A tryptophan on one of the target's helices is the landmark of this site, with small residues, a tyrosine and glutamines nearby. The target is a bAvd-like domain-containing protein from the Parcubacteria group, and its partner is a 70-residue minibinder.

Target sequence: MTELKICYLLWHSFLIDLPRLTRYTLGVKIDNLFTELLGITIAAQYTKRTDKLEFLEELNRKFDNLKYFITILWEAKGLSAGKYAQLSQKLTRIGQMLGGWIALLKRNSPN

Starting binder: DEANAVIDPDDPSPANKRKIMRAILLFHIPDAIAAAVARHGDPDATLRDGLRTLRRRNPSVAERLIADLQ

All structures and binding effects here are computed predictions, not experimental findings. Each mutant is made from, and compared with, the incumbent, the best design so far. Mutated residues always belong to the binder, and the residues they touch belong to the target.

## Positions 5, 9 and 19

What do Ala5→Asp, Pro9→Ala and Lys19→Arg do to affinity? In the binder's opening loop, Ala5 makes a backbone hydrogen bond to Gln89, and Pro9 rests against Gly82, Lys83 and Gln86. Lys19, in helix 1, has no lasting contact.

Nothing meaningful; predicted affinity holds steady and the incumbent stays. Ala9 loses Gln86, Arg19 remains unengaged, and Asp5 keeps the backbone bond, which probably depends little on the side chain.

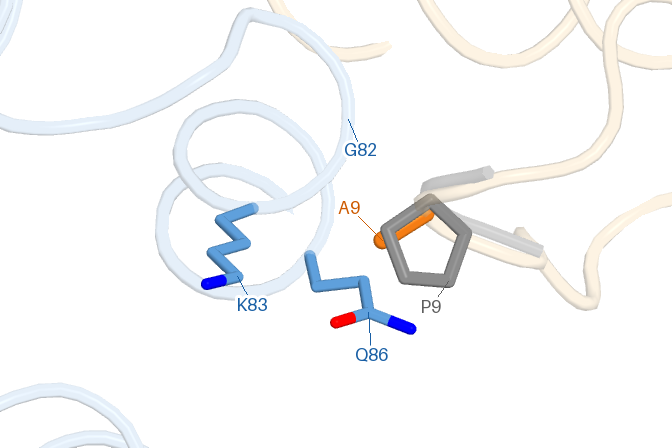
Pro9→Ala is shown with the old side chain gray, the new one orange, and target Gly82, Lys83 and Gln86 blue. These views use one predicted model apiece and draw its polar contacts as dashes; some don't hold up in repeat predictions, and the text doesn't count them.

## Positions 61, 64 and 65

Do Val61→Arg, Arg64→Gln and Leu65→Tyr leave binding intact? These helix 4 residues all lie against target Trp74, and Arg64 also hydrogen-bonds to its backbone and touches Lys77.

No, they severely impair predicted binding. All still touch Trp74, Arg61 forms a salt bridge with Glu75, and Gln64 meets Glu75 but lacks the backbone bond. The tryptophan may prefer compact hydrophobic neighbours at 61 and 65, though no mutation is isolated.

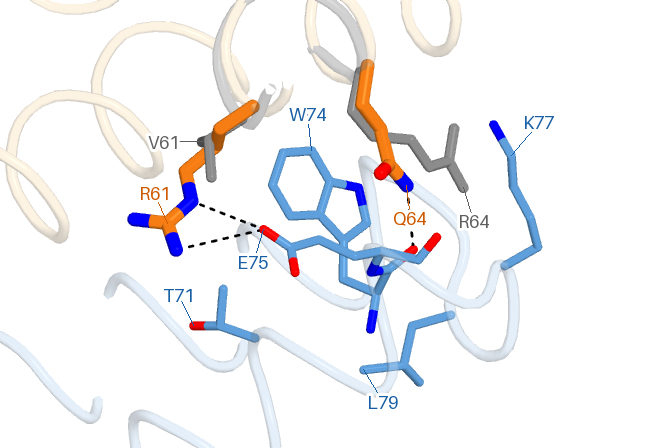
Arg64→Gln and Val61→Arg appear beside target Trp74, Glu75 and Lys77.

## Position 9

Would Pro9→Ala alone, facing Gly82, Lys83 and Gln86, strengthen the grip?

No, modelled binding stays roughly where it was, and proline is retained. Alanine still reaches Gly82 and Lys83, suggesting that the ring's contact with Gln86 is dispensable.

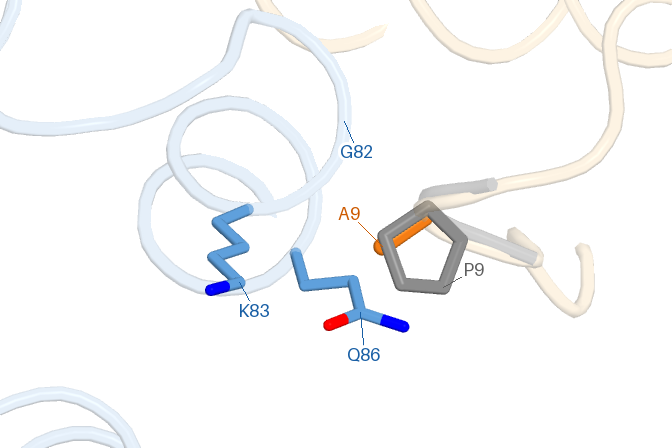
Pro9→Ala faces target Gly82, Lys83 and Gln86.

## Positions 27, 65 and 69

What verdict would you give Phe27→Tyr, Leu65→Tyr and Leu69→Tyr? Phe27, in helix 1, nestles among target Lys67, Tyr84, Ser88 and Leu91. In helix 4, Leu65 meets Trp74 and Leu69 grazes Ala81.

Unfavourable; predicted binding falls sharply. Tyr27 and Tyr65 keep those partners, while Tyr69 has none. Binder Ser60 and Val61 gain hydrogen bonds to Glu75 and Trp74 respectively, but binder Asp68 loses its Trp74 hydrogen bond and Ala81 contact. The added bulk may shift helix 4.

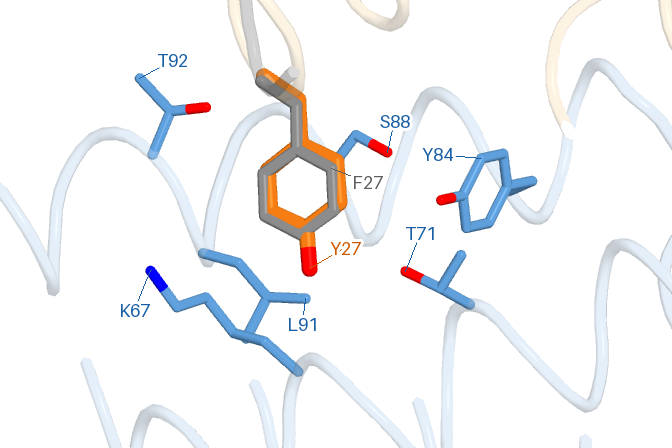
Phe27→Tyr sits among target Lys67, Tyr84, Ser88 and Leu91.

## Positions 9, 20 and 50

How would Pro9→Asp, Ile20→Thr and Gly50→Val affect complex formation? Pro9 touches Gly82, Lys83 and Gln86, Ile20 in helix 1 covers Ala81, Gly82 and Ala85, and Gly50 in helix 3 has no regular partner.

It is predicted to be strongly disfavoured. No reliable bound arrangement emerges, so contacts cannot explain the result. Polar groups may suit this alanine and glycine patch poorly, or valine may strain the fold.

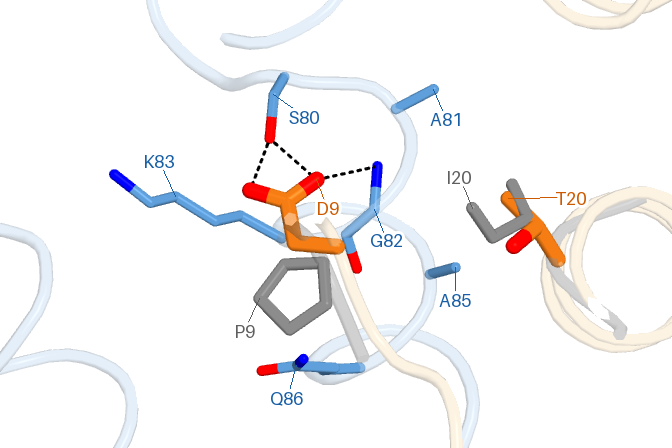
Pro9→Asp and Ile20→Thr appear near target Ala81, Gly82, Lys83 and Ala85.

## Position 64

Is Arg64→Lys beneficial, detrimental or neutral? The arginine lies against Trp74 and Lys77 and hydrogen-bonds to the Trp74 backbone.

Beneficial, by prediction, and this mutant becomes the incumbent. Lys64 gives up that bond and settles against Trp74 and Glu75, while binder Ile24 now reaches Trp74 too. The slimmer side chain may allow a closer fit around the ring while placing positive charge near the glutamate.

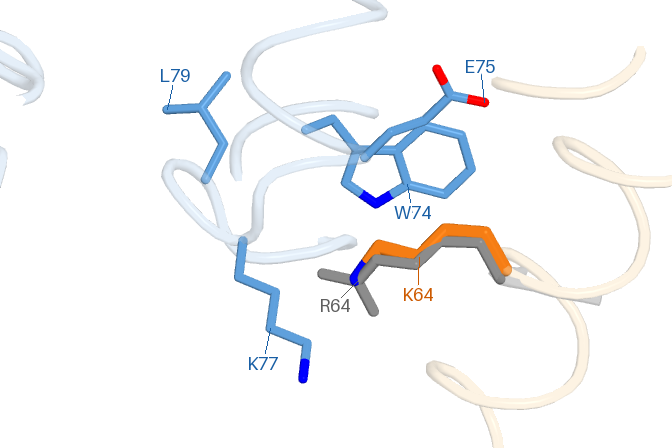
Arg64→Lys lies beside target Trp74, Glu75 and Lys77.

## Position 5

What does Ala5→Glu, at the loop's backbone hydrogen bond to Gln89, do to affinity?

Computed affinity holds steady, so the incumbent stays. Glutamate keeps the bond, as aspartate does, again suggesting that the side chain matters little.

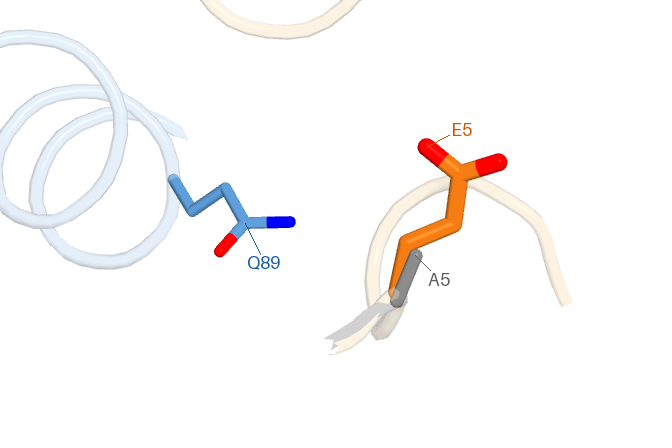
Ala5→Glu is shown with target Gln89.

## Positions 20, 23 and 68

Do Ile20→Met, Ala23→Glu and Asp68→Leu leave binding intact? Ile20 covers Ala81, Gly82 and Ala85, its helix 1 neighbour Ala23 meets Ala85, and Asp68 hydrogen-bonds to Trp74 and touches Ala81.

No, predicted binding suffers badly. Met20 keeps its partners, Glu23 trades Ala85 for Gln89, and Leu68 retains only Ala81. Binder Val61 loses Trp74 and Pro9 loses Lys83, although Lys64 gains a bond to the Trp74 backbone. Leucine's inability to hydrogen-bond through its side chain and crowding at 23 are both plausible causes.

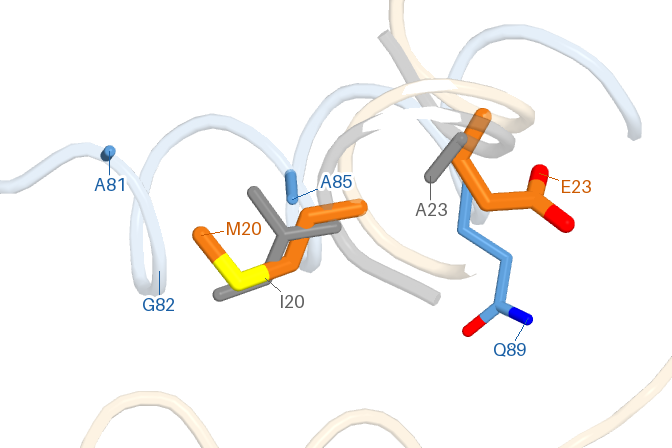
Ile20→Met and Ala23→Glu face target Ala81, Gly82, Ala85 and Gln89.

## Position 45

Would Ala45→Glu, at a helix 3 position with no lasting target contact, strengthen the grip?

No, expected binding stays about level, and the mutation is not kept. The glutamate finds no partner either, presumably because it is too far away.

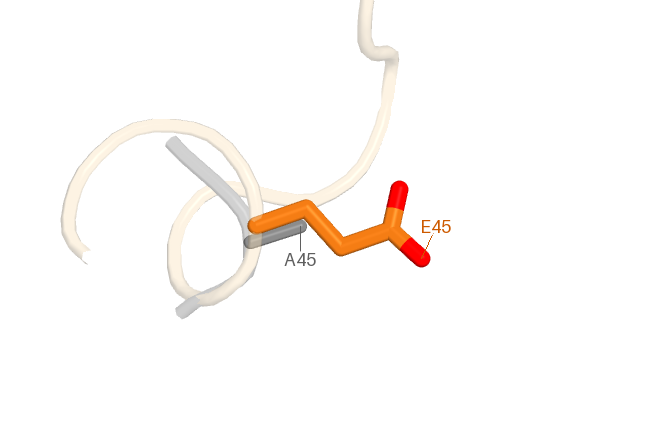
Ala45→Glu is shown with no target residue close enough to draw.

## Positions 60, 65 and 68

What verdict suits Ser60→Gly, Leu65→Gln and Asp68→Asn, all in helix 4? Ser60 brushes Glu75, Leu65 leans on Trp74, and Asp68 bonds to Trp74 and touches Ala81.

Unfavourable; predicted binding drops steeply, with no trustworthy placement from which to read contacts. Glycine may loosen the helix, glutamine offers less hydrophobic surface, and asparagine may accept a hydrogen bond less well, but their effects cannot be separated.

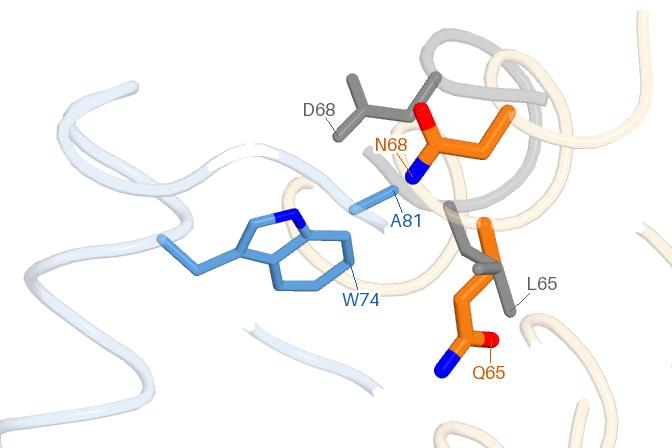
Asp68→Asn and Leu65→Gln appear beside target Trp74 and Ala81.

## Positions 5, 7 and 26

How would Ala5→Glu, Ile7→Lys and Leu26→Arg affect complex formation? Ala5 has its backbone bond to Gln89. In the same loop, Ile7 lies across Ala85, Gln86 and Gln89 with a backbone bond to Gln86, while Leu26 in helix 1 touches Thr92.

It is predicted to be favoured, and all three mutations join Lys64 in the incumbent. Lys7 keeps only the backbone bond, Glu5 grazes Gln89, and Arg26 skims Thr92 and Gln96. However, binder Asn4 gains a backbone bond to Gln89, and binder Val6 gains one to Gln86 and rests against it. The loop may sit better along the glutamines, though no single mutation can be credited.

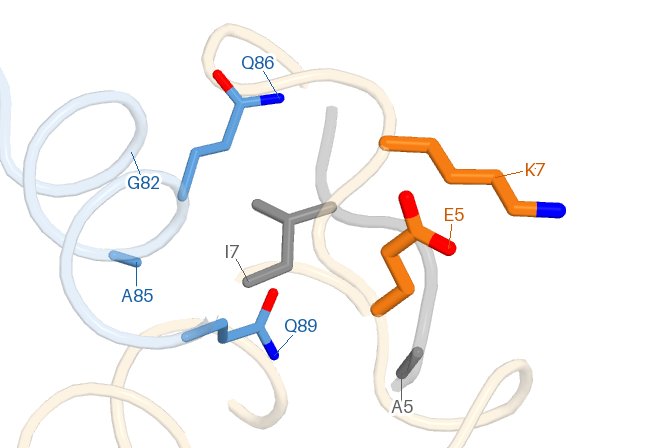
Ile7→Lys and Ala5→Glu lie along target Ala85, Gln86 and Gln89.

## Position 64 again

Which label fits Lys64→Tyr, where lysine touches Trp74 and Glu75: beneficial, detrimental or neutral?

Detrimental, in the prediction. Tyrosine keeps both partners and bonds to the Trp74 backbone, but binder Asp68 loses Ala81. Arginine also makes that bond and also trails lysine, so fit may matter more than the bond.

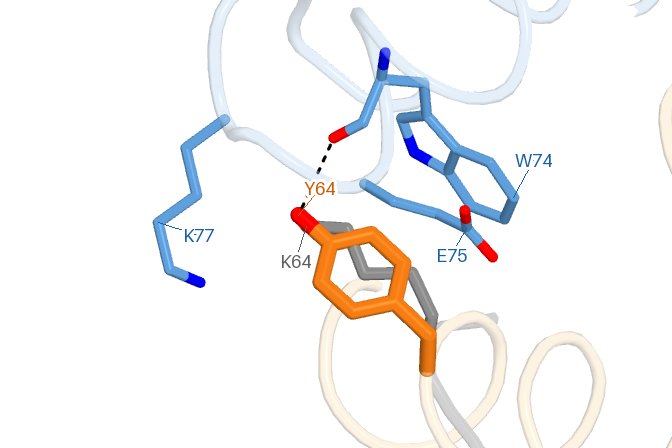
Lys64→Tyr sits beside target Trp74, Glu75 and Lys77.

## Positions 7, 27 and 68

What do Lys7→Gly, Phe27→Lys and Asp68→Ala do to affinity? Lys7 makes a backbone bond to Gln86, Phe27 sits among target Lys67, Tyr84, Ser88 and Leu91, and Asp68 engages Trp74 and Ala81.

They greatly lower predicted affinity, leaving no dependable bound structure. Possible causes include a positive charge replacing the ring beside target Lys67, a missing hydrogen-bond acceptor for Trp74 and a floppier loop.

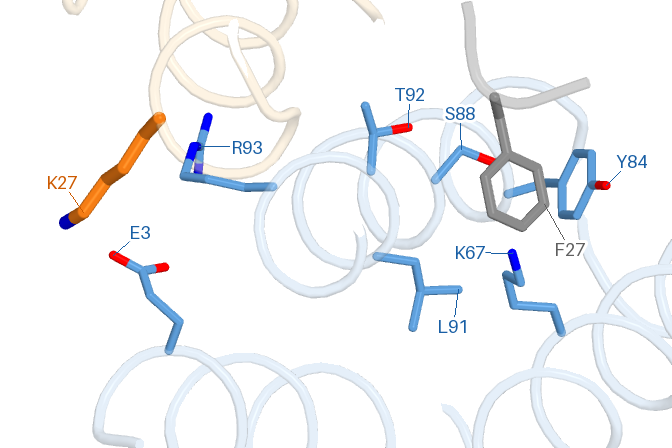
Phe27→Lys is laid onto the earlier design's pose, near target Lys67, Tyr84, Ser88 and Leu91.

## Position 6

Does Val6→Ile leave binding intact? This loop valine touches Gln86 and Gln89 and makes backbone bonds to both.

Yes, modelled binding is essentially untouched, and valine stays. Isoleucine adds contact with Ala85 while binder Lys7 loses its bond to Gln86, changes that may cancel.

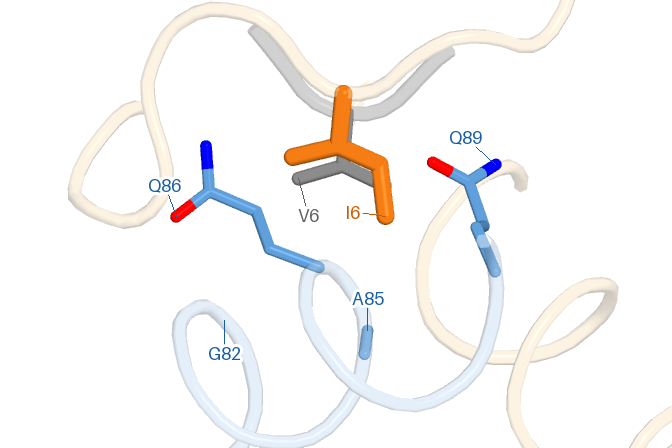
Val6→Ile faces target Ala85, Gln86 and Gln89.

## Position 69

Would Leu69→Trp, where helix 4 only grazes Ala81, strengthen the grip?

No, it weakens the predicted grip. The new ring finds no stable partner, and the contacts do not clearly explain the loss.

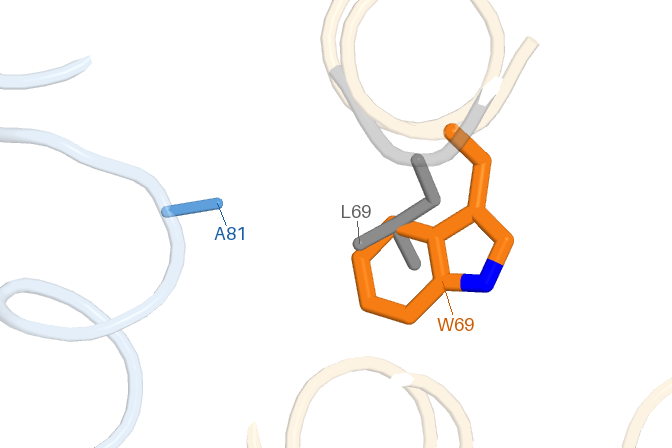
Leu69→Trp is shown with target Ala81.

## Positions 7, 23 and 65

What verdict would you give Lys7→Phe, Ala23→Pro and Leu65→Phe? Lys7 has its backbone bond to Gln86, Ala23 meets Ala85 and Gln89, and Leu65 leans on Trp74.

Unfavourable; computed binding goes far down. Phe7 touches Ala85 and Gln86 without the bond, Pro23 loses Ala85, and Phe65 hardly reaches Trp74. Binder Asn4 loses its bond to Gln89 and Val6 its bond to Gln86, while binder Glu5 and Ser60 gain bonds. Proline may distort helix 1, and the rings may fit poorly.

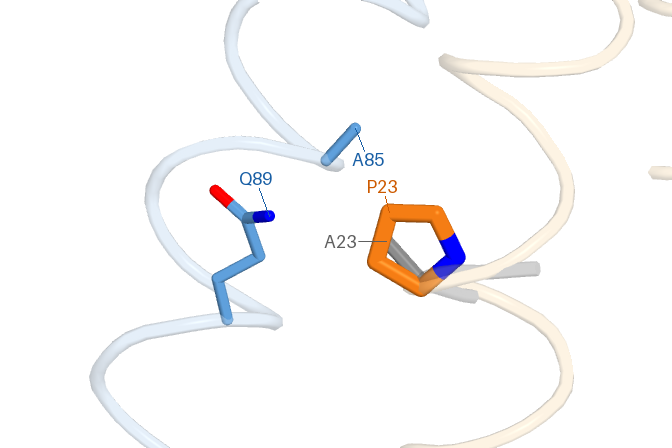
Ala23→Pro appears beside target Ala85 and Gln89.

## Position 9 again

How would Pro9→Asp alone, against Gly82, Lys83 and Gln86, affect complex formation?

It is predicted to be disfavoured. Asp9 keeps Gly82 and Lys83 and hydrogen-bonds to Ser80, but binder Val6 and Lys7 lose their backbone bonds to Gln86. Since alanine is tolerated in the starting design, the likelier cause is aspartate pulling the loop out of place rather than the missing ring.

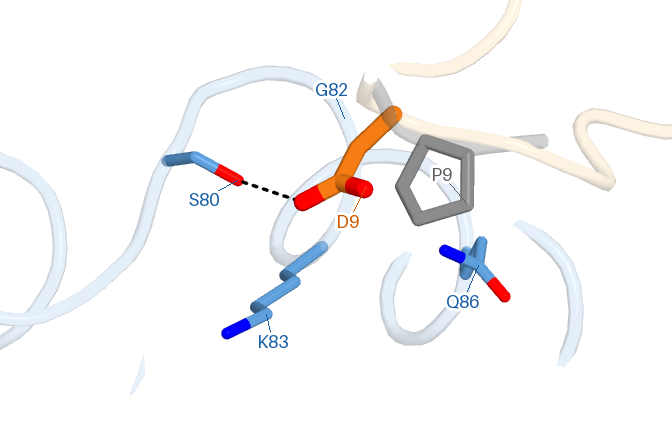
Pro9→Asp sits near target Ser80, Gly82, Lys83 and Gln86.

## What does this target want?

The best design carries Ala5→Glu, Ile7→Lys, Leu26→Arg and Arg64→Lys. It is predicted to bind far better than the start, with a confidently modelled interface.

Final binder: DEANEVKDPDDPSPANKRKIMRAILRFHIPDAIAAAVARHGDPDATLRDGLRTLRRRNPSVAEKLIADLQ

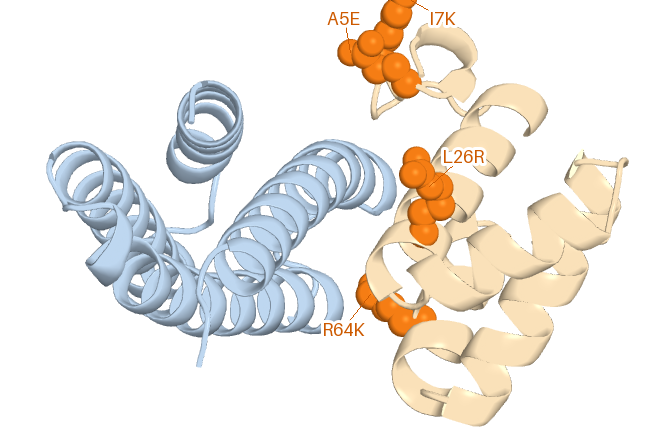
The final complex shows the target in pale blue and the binder in pale orange, with side chains that differ from the start as orange spheres.

The predictions favour surrounding target Trp74 with aliphatic side chains at binder positions 24, 61 and 65, lysine at 64 and a hydrogen-bonding aspartate at 68. On binder helix 1, they favour hydrophobic Ile20 and small Ala23 over the patch around target Ala85, with Phe27 against target Tyr84 and Leu91. Binder His28 hydrogen-bonds to Tyr84, though it and Ile24 are never varied. The loop does best with backbone bonds to target Gln86 and Gln89 and a small nonpolar residue at 9.

The predictions argue against aspartate at 9, tyrosine at 64 and tryptophan at 69. Combined mutants also warn, less specifically, against aromatic or polar residues at 65 and against replacing Ile20, Ala23, Phe27 or Asp68. An added hydrogen bond or salt bridge is not expected to help if it disturbs the fit around Trp74 or the seating of the loop.